# Mutating an antibody Fv against an acylphosphatase

The target is acylphosphatase from Oleidesulfovibrio: MKSLHLIVTGNVEQGYFLAWVYDHAVVLGLNGWVRRIETGRAELLAQGNDGGLEKLKVLLKQGGPATGILDVKAAWIDYDTVYDGFEMR

The starting Fv, numbered sequentially along each chain: VH: DVQLVESGGGLVQPGGSRKLSCSASGFTIRKSEMHWVRQAPEKGLEWVAYISLGEGYVYYADTVKGRFTISRDDPKNTLFLQMTSLRSEDTAMYYCVRNDFRANGETSYFWGQGTTLTVSS VL: DIVMTQATSSVPVTPGESVSISCRSSKSLLLGNGNAPLYWFLQRPGQSPQLLIYRASNRYSGVPDRFSGSGSGTAFTLTISRLEAEDVGVYYCMQDSEAPYTFGAGTKLELK

A model of the two together, with the target as the first chain:
């Protein structure tokens, strides 16, 4: 399944960053997950319609929940798992 | 069946180099989170390195940063750990480990059998 | 770095008894959804580690129901009810909340 993989660099330390991503993914009808990987970095895997995925990417590139996002690296991947909801992991 | 088979260990002198391999089957390593974890003789577990799915974001433990490189060959479904400037404290069993976050929220950590590296003069 | 502390290094045990193993993290592992990225592994003598419990309290597929995990935040417990002889080995807790991923020092269960 075509999926969007993102690495987000910046102010992602707080649990509210994960919750912000969760809330927006749900509103956009997206499935997948978000998690923190290290200080200043988070990882997302998102699935859904192309419009929703592009909007999520744009929202993150514009600064996310605050102006603290410094970089968003995005790539498409043909992913085997099909998620049925969006999860903070 | 998921299977992870490590190889490439053995005896190496201090300051030497060695490349460990992990042959994966039953899944596509590009689509999994992959790790190296080591265990010194009669000691606990120490996480060494991580490579993300997809384009392969990497992270290293401070104890190996600058000396070790994690990588993978996606067509061969094989994970590597290139080690340089080896020290006696690098002597350990090295495990290849897969992390899989499944659609039902179940999280799997599956370990290979390990390969032993001995750094000794 | 998140430090994982298993205060007890060894516990002599007898088959049939109930045993609890503690693990503490130096930082809260609690996520906004109530989950904690805390794992329990068993390493039997001469074997590689195997997963018992994922996300603090969930038994991995195929793990006997005598194993249970509990706790949240910074304090976690693995409980083995009606211990069997094959349950001897070293138990490790681990966090994957953030890299570097870290393990406790291990708690060895061994027969009296």
């Amino acid at each position: 399944m075509k999926s969007l993989h993102l690495i987000v660099t910046g102010n992602v330390e707080q649990g509210y960053f994960l919750a912000w991503v969760y809330d927006h993914a749900v509103v956009l009808g997206l499935n997948g997950w978000v998690r923190r990987i290290e200080t200043g970095r988070a990882e997302l895997l998102a699935q859904g319609n192309d419009g929703g995925l592009e909007k999520l990417k744009v929202l993150l590139k514009q600064g996310g929940p605050a102006t603290g996002i410094l970089d968003v690296k995005a790539a498409w991947i043909d992913y085997d798992t099909v998620y049925d909801g969006f999860e903070m992991r | 069946d998921v299977q992870l088979v490590e190889s490439g260990g053995g005896l190496v002198q201090p300051g030497g180099s060695r490349k460990l391999s992990c042959s994966a089957s039953g899944f596509t390593i590009r689509k999994s989170e992959m790790h190296w974890v080591r265990q010194a003789p009669e000691k606990g577990l120490e996480w060494v390195a991580y490579i993300s799915l997809g384009e392969g974001y990497v992270y290293y433990a401070d104890t190996v940063k600058g000396r070790f490189t994690i990588s993978r060959d996606d067509p061969k479904n094989t994970l590597f750990l290139q080690m340089t400037s080896l020290r006696s404290e690098d002597t350990a069993m090295y495990y290849c480990v897969r992390n899989d976050f499944r659609a039902n929220g179940e999280t799997s950590y599956f370990w290979g059998q390990g390969t032993t590296l001995t750094v000794s003069s | 770095d998140i430090v994982m502390t298993q205060a007890t290094s060894s516990v002599p045990v007898t088959p049939g008894e109930s045993v609890s193993i503690s693990c503490r993290s130096s930082k809260s592992l609690l996520l906004g959804n109530g989950n904690a990225p805390l794992y329990w592994f068993l390493q039997r003598p001469g074997q590689s580690p195997q997963l018992l419990i994922y996300r603090a309290s969930n038994r991995y597929s195929g793990v006997p129901d005598r194993f249970s995990g509990s706790g949240s935040g910074t304090a976690f417990t693995l409980t083995i009810s009606r211990l069997e002889a094959e349950d001897v080995g070293v138990y490790y807790c681990m966090q994957d909340s953030e890299a570097p991923y870290t393990f406790g020092a291990g708690t060895k269960l061994e027969l009296k």

All structures and outcomes described here are model predictions, not experimental measurements.

1. The first mutant combines heavy-chain Glu33Ala with light-chain Asn33Arg, and it ranks far lower than the starting design. Heavy-chain Glu33, in CDR-H1, forms salt bridges with target Arg35 and Arg89, while light-chain Asn33, in CDR-L1, hydrogen-bonds to target Glu87 and the backbone of Met88. The model cannot place the mutant with confidence. Losing either set of polar contacts could be responsible, and the starting Fv remains the working design.

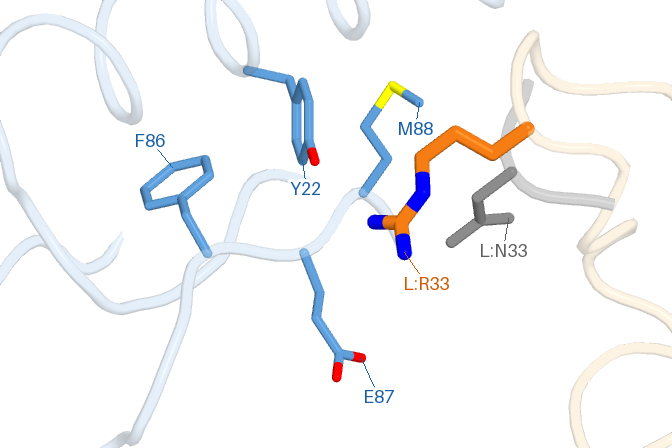
Light-chain Asn33Arg near target Tyr22, Phe86, Glu87 and Met88, with the old side chain gray, the new one orange and the target blue. The close-ups each come from a single predicted structure, whose polar contacts are dashed; the description keeps to bonds found in a majority of the models.

2. Heavy-chain Lys31Phe and Tyr57Glu together leave the ranking about the same. Lys31, in CDR-H1, pairs with target Asp80 and bonds to the backbone of Asp78, whereas phenylalanine only grazes target Glu38. In CDR-H2, position 57 leaves target Ile7, Ile37, Glu38 and Arg41 for His5, Ile77 and Tyr79. The Fv has docked differently, so the tie says little about the original contacts. Neither mutation is kept.

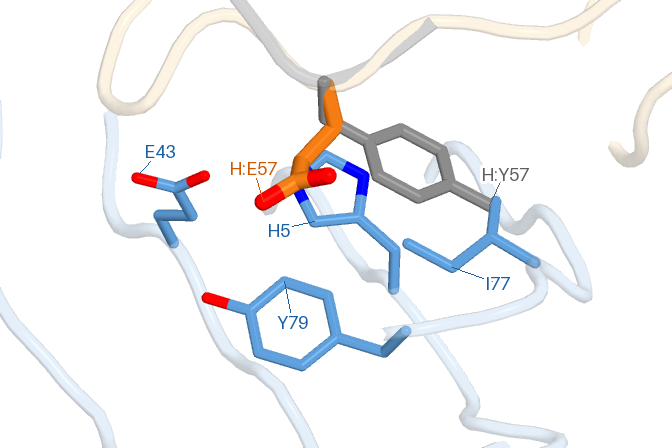
Heavy-chain Tyr57Glu near target His5, Glu43, Ile77 and Tyr79, with the old binder laid onto the new pose.

3. Heavy-chain Tyr59Arg with light-chain Gly32Ala is predicted to improve binding. In CDR-H2, arginine keeps the tyrosine's contact with target Glu38 and adds a salt bridge to it, though it also nears the like charge of target Arg41. In CDR-L1, alanine's methyl group rests against target Met88, which glycine scarcely reaches. Either gain may offset the polar contacts lost elsewhere, including the bridge from heavy-chain Glu33 to target Arg89. Both mutations enter the working design.

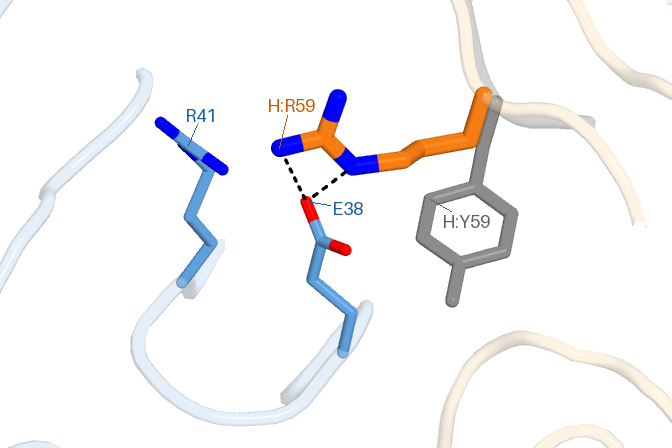
Heavy-chain Tyr59Arg beside target Glu38 and Arg41.

4. With heavy-chain Asn99Asp, the Fv is far less likely to bind, by the model. This CDR-H3 asparagine hydrogen-bonds to target Arg89, and an aspartate might seem an even better partner, yet no reliable pose emerges. The contacts do not explain this, although a carboxylate is costly to bury and lacks the amide's hydrogen-bond donor. Asn99 stays.

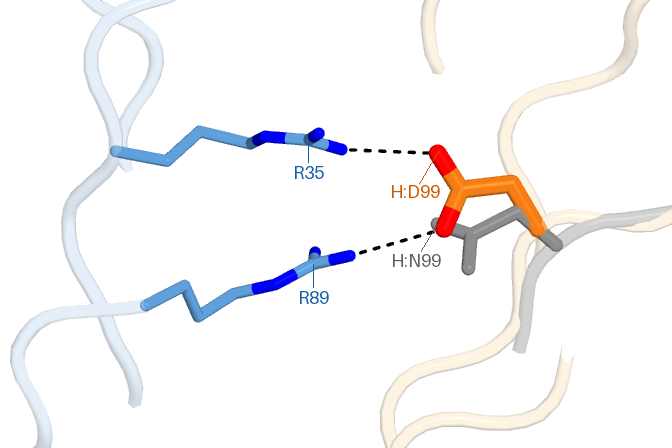
Heavy-chain Asn99Asp near target Arg35 and Arg89.

5. Heavy-chain Glu33Met and Tyr50His yield a mutant that ranks lower. Methionine lies against target Arg35 but cannot reproduce the glutamate's salt bridge, while CDR-H2 position 50 only brushes target Ile37 with either ring. Heavy-chain Asn99 also switches its hydrogen bond from target Arg89 to Arg35. The lost charge pair is a plausible cause, though the mutations are not separated, and both are dropped.

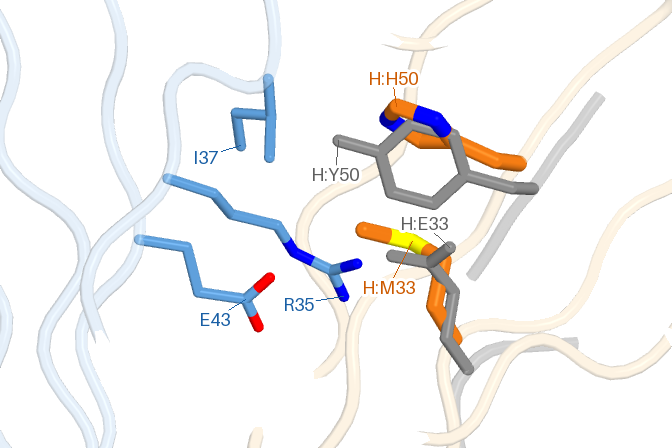
Heavy-chain Glu33Met and Tyr50His with target Arg35, Ile37 and Glu43.

6. Heavy-chain Leu53Glu is predicted to impair binding severely. The CDR-H2 leucine nestles among target His5, Leu45 and Tyr79. The mutant adopts another pose, with glutamate against target Ile37 and near the like charge of Glu38. The original patch probably favors a nonpolar side chain over a charged one, and leucine is retained.

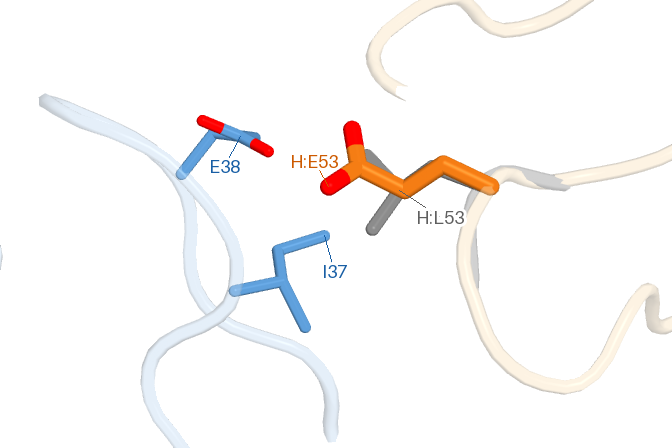
Heavy-chain Leu53Glu near target Ile37 and Glu38, with the old binder laid onto the new pose.

7. The pair heavy-chain Tyr57Asn and Asn99Trp ranks far below the working design. It removes both the ring lying against target Ile7, Ile37 and Arg41 and the amide bonded to target Arg89. Lost packing at 57 or crowding at 99 could each matter, but the mutant's pose is too uncertain to tell. Both are discarded.

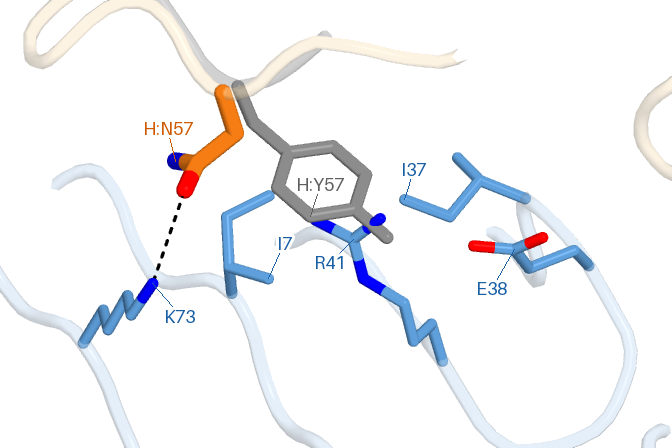
Heavy-chain Tyr57Asn near target Ile7, Ile37, Glu38, Arg41 and Lys73.

8. Heavy-chain Thr28Asn plus Glu55Met makes little difference to predicted binding. Position 28, in CDR-H1, remains at the fringe of target Asp80. In CDR-H2, Glu55 contacts target Ala75, and methionine extends this to His5, Leu6, Ile7 and Lys73, while light-chain Glu98 loses its packing against target Arg36. A broader contact need not raise the ranking, and the working design is unchanged.

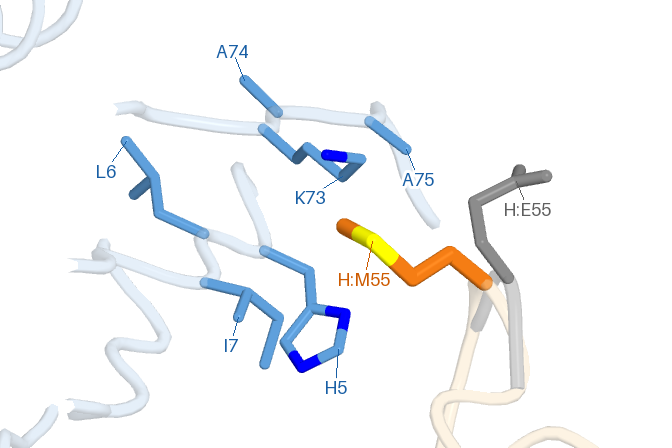
Heavy-chain Glu55Met beside target His5, Ile7, Lys73 and Ala75.

9. A mutant carrying heavy-chain Glu55Asp and light-chain Lys27Arg is about as likely to bind, by the model, as the working design. The shorter aspartate hardly reaches target Ala75. In CDR-L1, Lys27 sits near the like charge of target Arg36, whereas arginine makes no lasting contact. Both positions appear tolerant, and neither mutation is adopted.

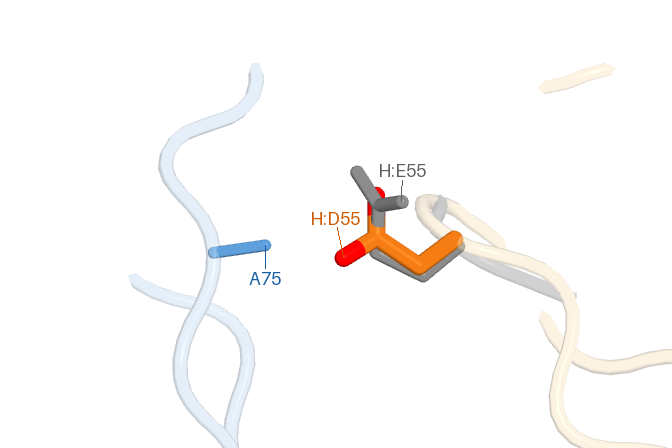
Heavy-chain Glu55Asp beside target Ala75.

10. Combining heavy-chain Arg102Tyr with light-chain Leu31Ser sends the ranking far lower. Position 102, in CDR-H3, makes only glancing contact before and after. Light-chain Leu31, in CDR-L1, lies against target Arg89, a contact the small, polar serine gives up. Heavy-chain Lys31 also loses its bonds to target Asp78 and Asp80. The leucine may help seat Arg89, but the tyrosine could share the blame, and both mutations are rejected.

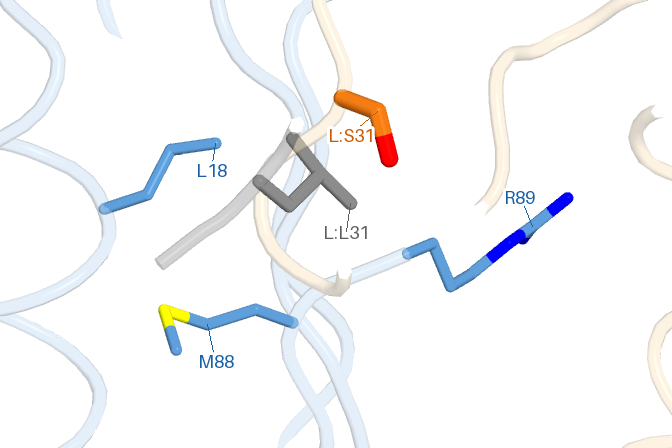
Light-chain Leu31Ser near target Leu18, Met88 and Arg89.

11. Heavy-chain Arg30Gln is predicted to impair binding. The CDR-H1 arginine only skims target Ile77, while glutamine gains a hydrogen bond to the backbone of target Asp78. In the light chain, Ser97 gains a bond to target Arg36 and Glu98 loses its packing there. These contacts do not explain the decline, though positive charge may be useful near target Asp78 and Asp80. Arg30 remains.

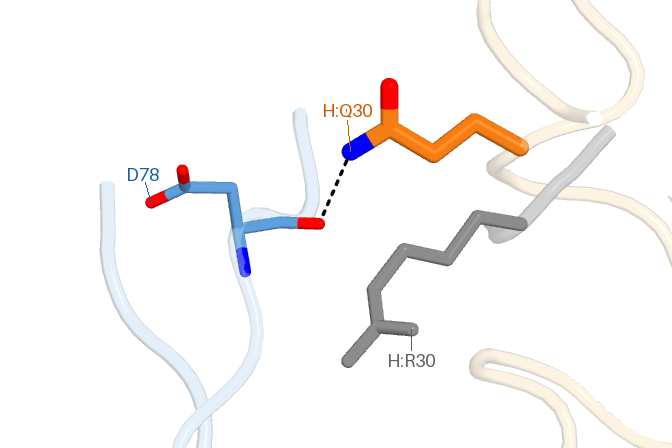
Heavy-chain Arg30Gln beside target Asp78.

12. Heavy-chain Phe101Ser leaves the Fv much less likely to bind, by the model. This CDR-H3 ring sits among target Trp33, Tyr83, Glu87 and Arg89. Serine replaces that packing with hydrogen bonds to target Tyr83 and Arg89 and a backbone bond to Thr81, while heavy-chain Asn99 releases Arg89. Polar bonds seem a poor substitute for filling this site, so phenylalanine is kept.

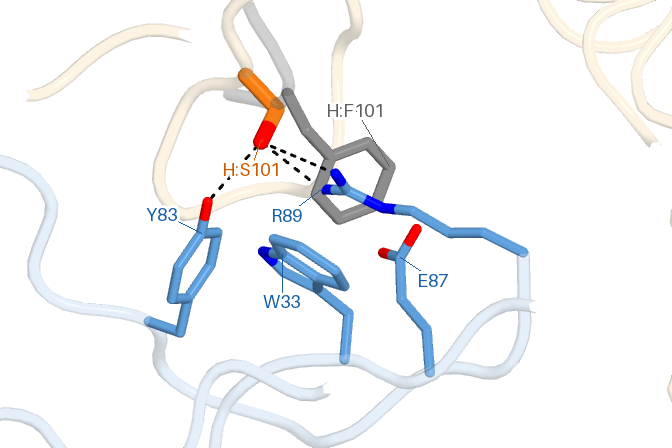
Heavy-chain Phe101Ser among target Trp33, Tyr83, Glu87 and Arg89.

13. Heavy-chain Asp100Arg and Arg102Gly, both in CDR-H3, together rank higher. Asp100 has no persistent target contact, but the longer, positive arginine forms a salt bridge with target Asp80 and a hydrogen bond to Thr81. Position 102 stays marginal to target Thr81 and Tyr83. The new bonds offer a reasonable explanation, although glycine may also help by relaxing the loop. The pair joins the working design.

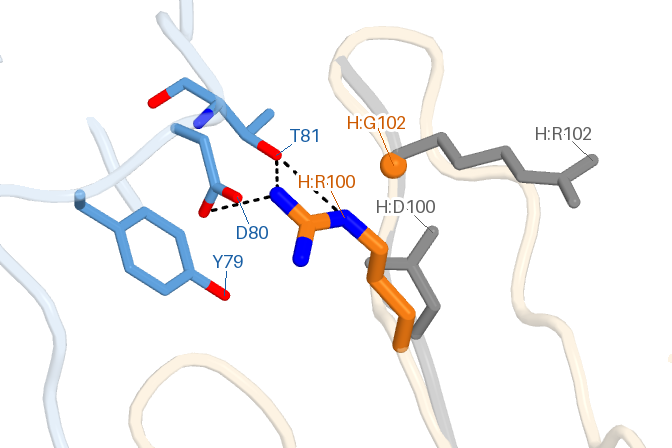
Heavy-chain Asp100Arg and Arg102Gly near target Tyr79, Asp80 and Thr81.

14. The heavy-chain Phe101Asn mutant ranks lower than the updated working design. Asparagine preserves the backbone bond to target Tyr83 and still touches Trp33 and Arg89, but it loses the ring's packing against Tyr83 and Glu87. The penalty is milder than serine's in the earlier background, consistent with a site that rewards being filled. Phe101 is again retained.

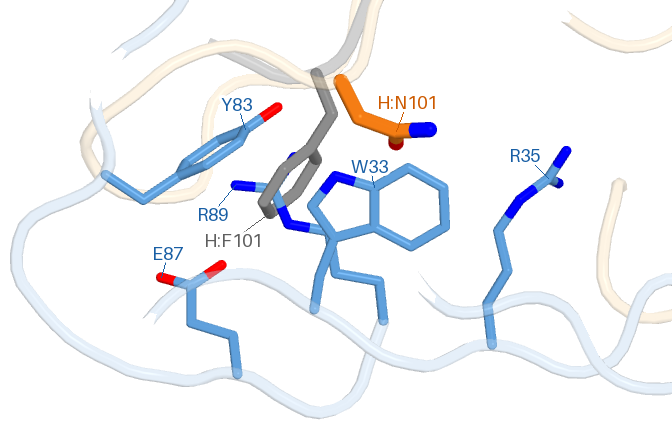
Heavy-chain Phe101Asn among target Trp33, Arg35, Tyr83, Glu87 and Arg89.

15. Heavy-chain Tyr57Phe leaves predicted binding essentially unchanged. Removing the hydroxyl eliminates hydrogen bonds to target Glu38 and Arg41, but the ring still lies against Ile37 and Arg41 and now reaches Ile7. Heavy-chain Leu53 also gains contact with target Leu45. The hydroxyl therefore seems dispensable, but with no advantage to the mutant, tyrosine stays.

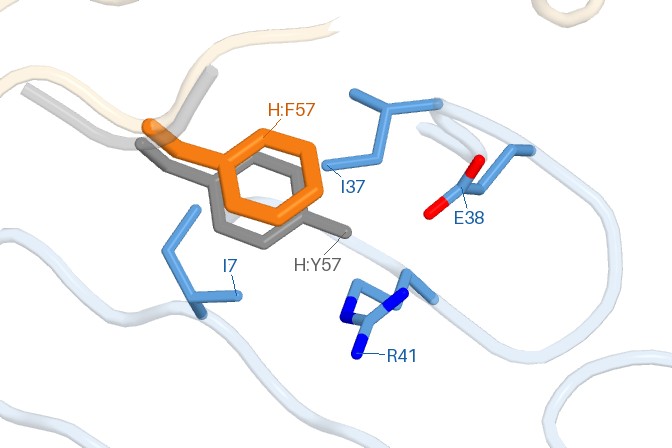
Heavy-chain Tyr57Phe against target Ile7, Ile37, Glu38 and Arg41.

16. Heavy-chain Glu33Lys is predicted to impair binding greatly. The salt bridge to target Arg35 becomes a meeting of two positive charges. CDR-H3 contacts also shift, with heavy-chain Asn99 losing target Arg89 and Phe101 leaving target Tyr83 and Glu87. Together with the alanine and methionine mutants, this suggests that position 33 needs its negative charge, despite the nearby target Glu43. Glutamate is kept.

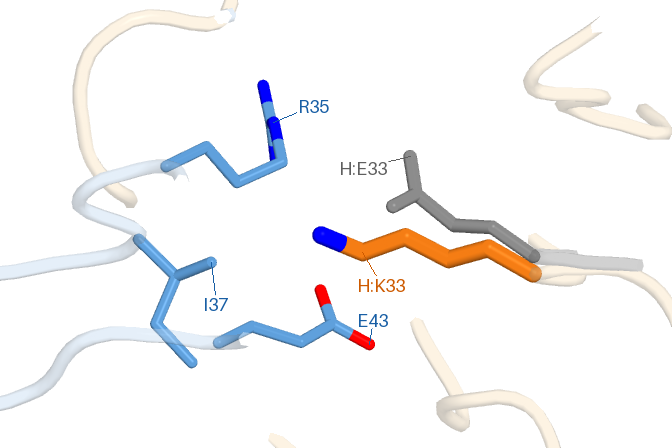
Heavy-chain Glu33Lys near target Arg35, Ile37 and Glu43.

17. Heavy-chain Arg59Ile makes the Fv more likely to bind, by the model. Isoleucine gives up the salt bridge to target Glu38 but fits against both Ile37 and Glu38. Elsewhere, heavy-chain Glu33 regains its bridge to target Arg89, and light-chain Asp96 adds a salt bridge and a backbone hydrogen bond to target Arg35. A compact nonpolar side chain may let the whole interface settle more closely. The mutation is carried forward.

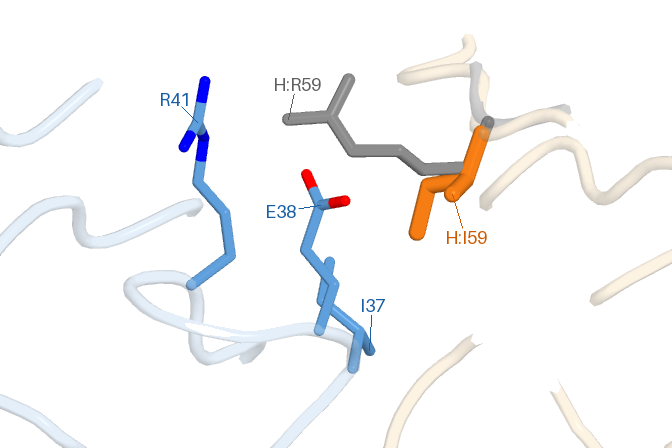
Heavy-chain Arg59Ile beside target Ile37, Glu38 and Arg41.

This last working design is the best overall, ranking far above the start with a confidently predicted interface. Its net changes are heavy-chain Tyr59Ile, Asp100Arg and Arg102Gly and light-chain Gly32Ala.

The final sequence is: VH: DVQLVESGGGLVQPGGSRKLSCSASGFTIRKSEMHWVRQAPEKGLEWVAYISLGEGYVIYADTVKGRFTISRDDPKNTLFLQMTSLRSEDTAMYYCVRNRFGANGETSYFWGQGTTLTVSS VL: DIVMTQATSSVPVTPGESVSISCRSSKSLLLANGNAPLYWFLQRPGQSPQLLIYRASNRYSGVPDRFSGSGSGTAFTLTISRLEAEDVGVYYCMQDSEAPYTFGAGTKLELK

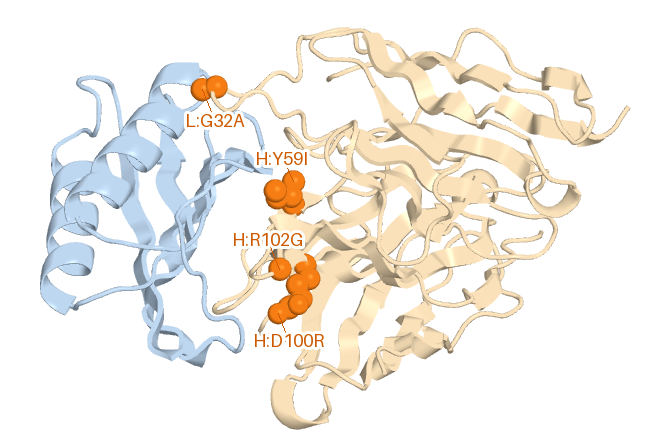
The final complex, with the target pale blue, the binder pale orange and the side chains that differ from the start as orange spheres.

Against this target, the predictions favor a binder that engages Arg35 and Arg89 with acidic and polar groups: glutamate at heavy-chain 33, a neutral asparagine at heavy-chain 99 and aspartate at light-chain 96. They also favor close nonpolar packing, with heavy-chain Phe101 among target Trp33, Tyr83, Glu87 and Arg89, Leu53 against target His5 and Tyr79, and Ile59 against target Ile37 and Glu38. Either aromatic ring tried serves at heavy-chain 57.

Arginine at heavy-chain 30 is preferred to glutamine. Support for heavy-chain Arg100 near target Thr81, Gly102 beside it, and light-chain Leu31 and Ala32 against target Arg89 and Met88 comes only from paired mutations. Heavy-chain 28 and 55 and light-chain 27 appear permissive. The changes the predictions most disfavor are a positive charge at heavy-chain 33, an acid at heavy-chain 53 or 99, and a small polar residue in place of the ring at heavy-chain 101.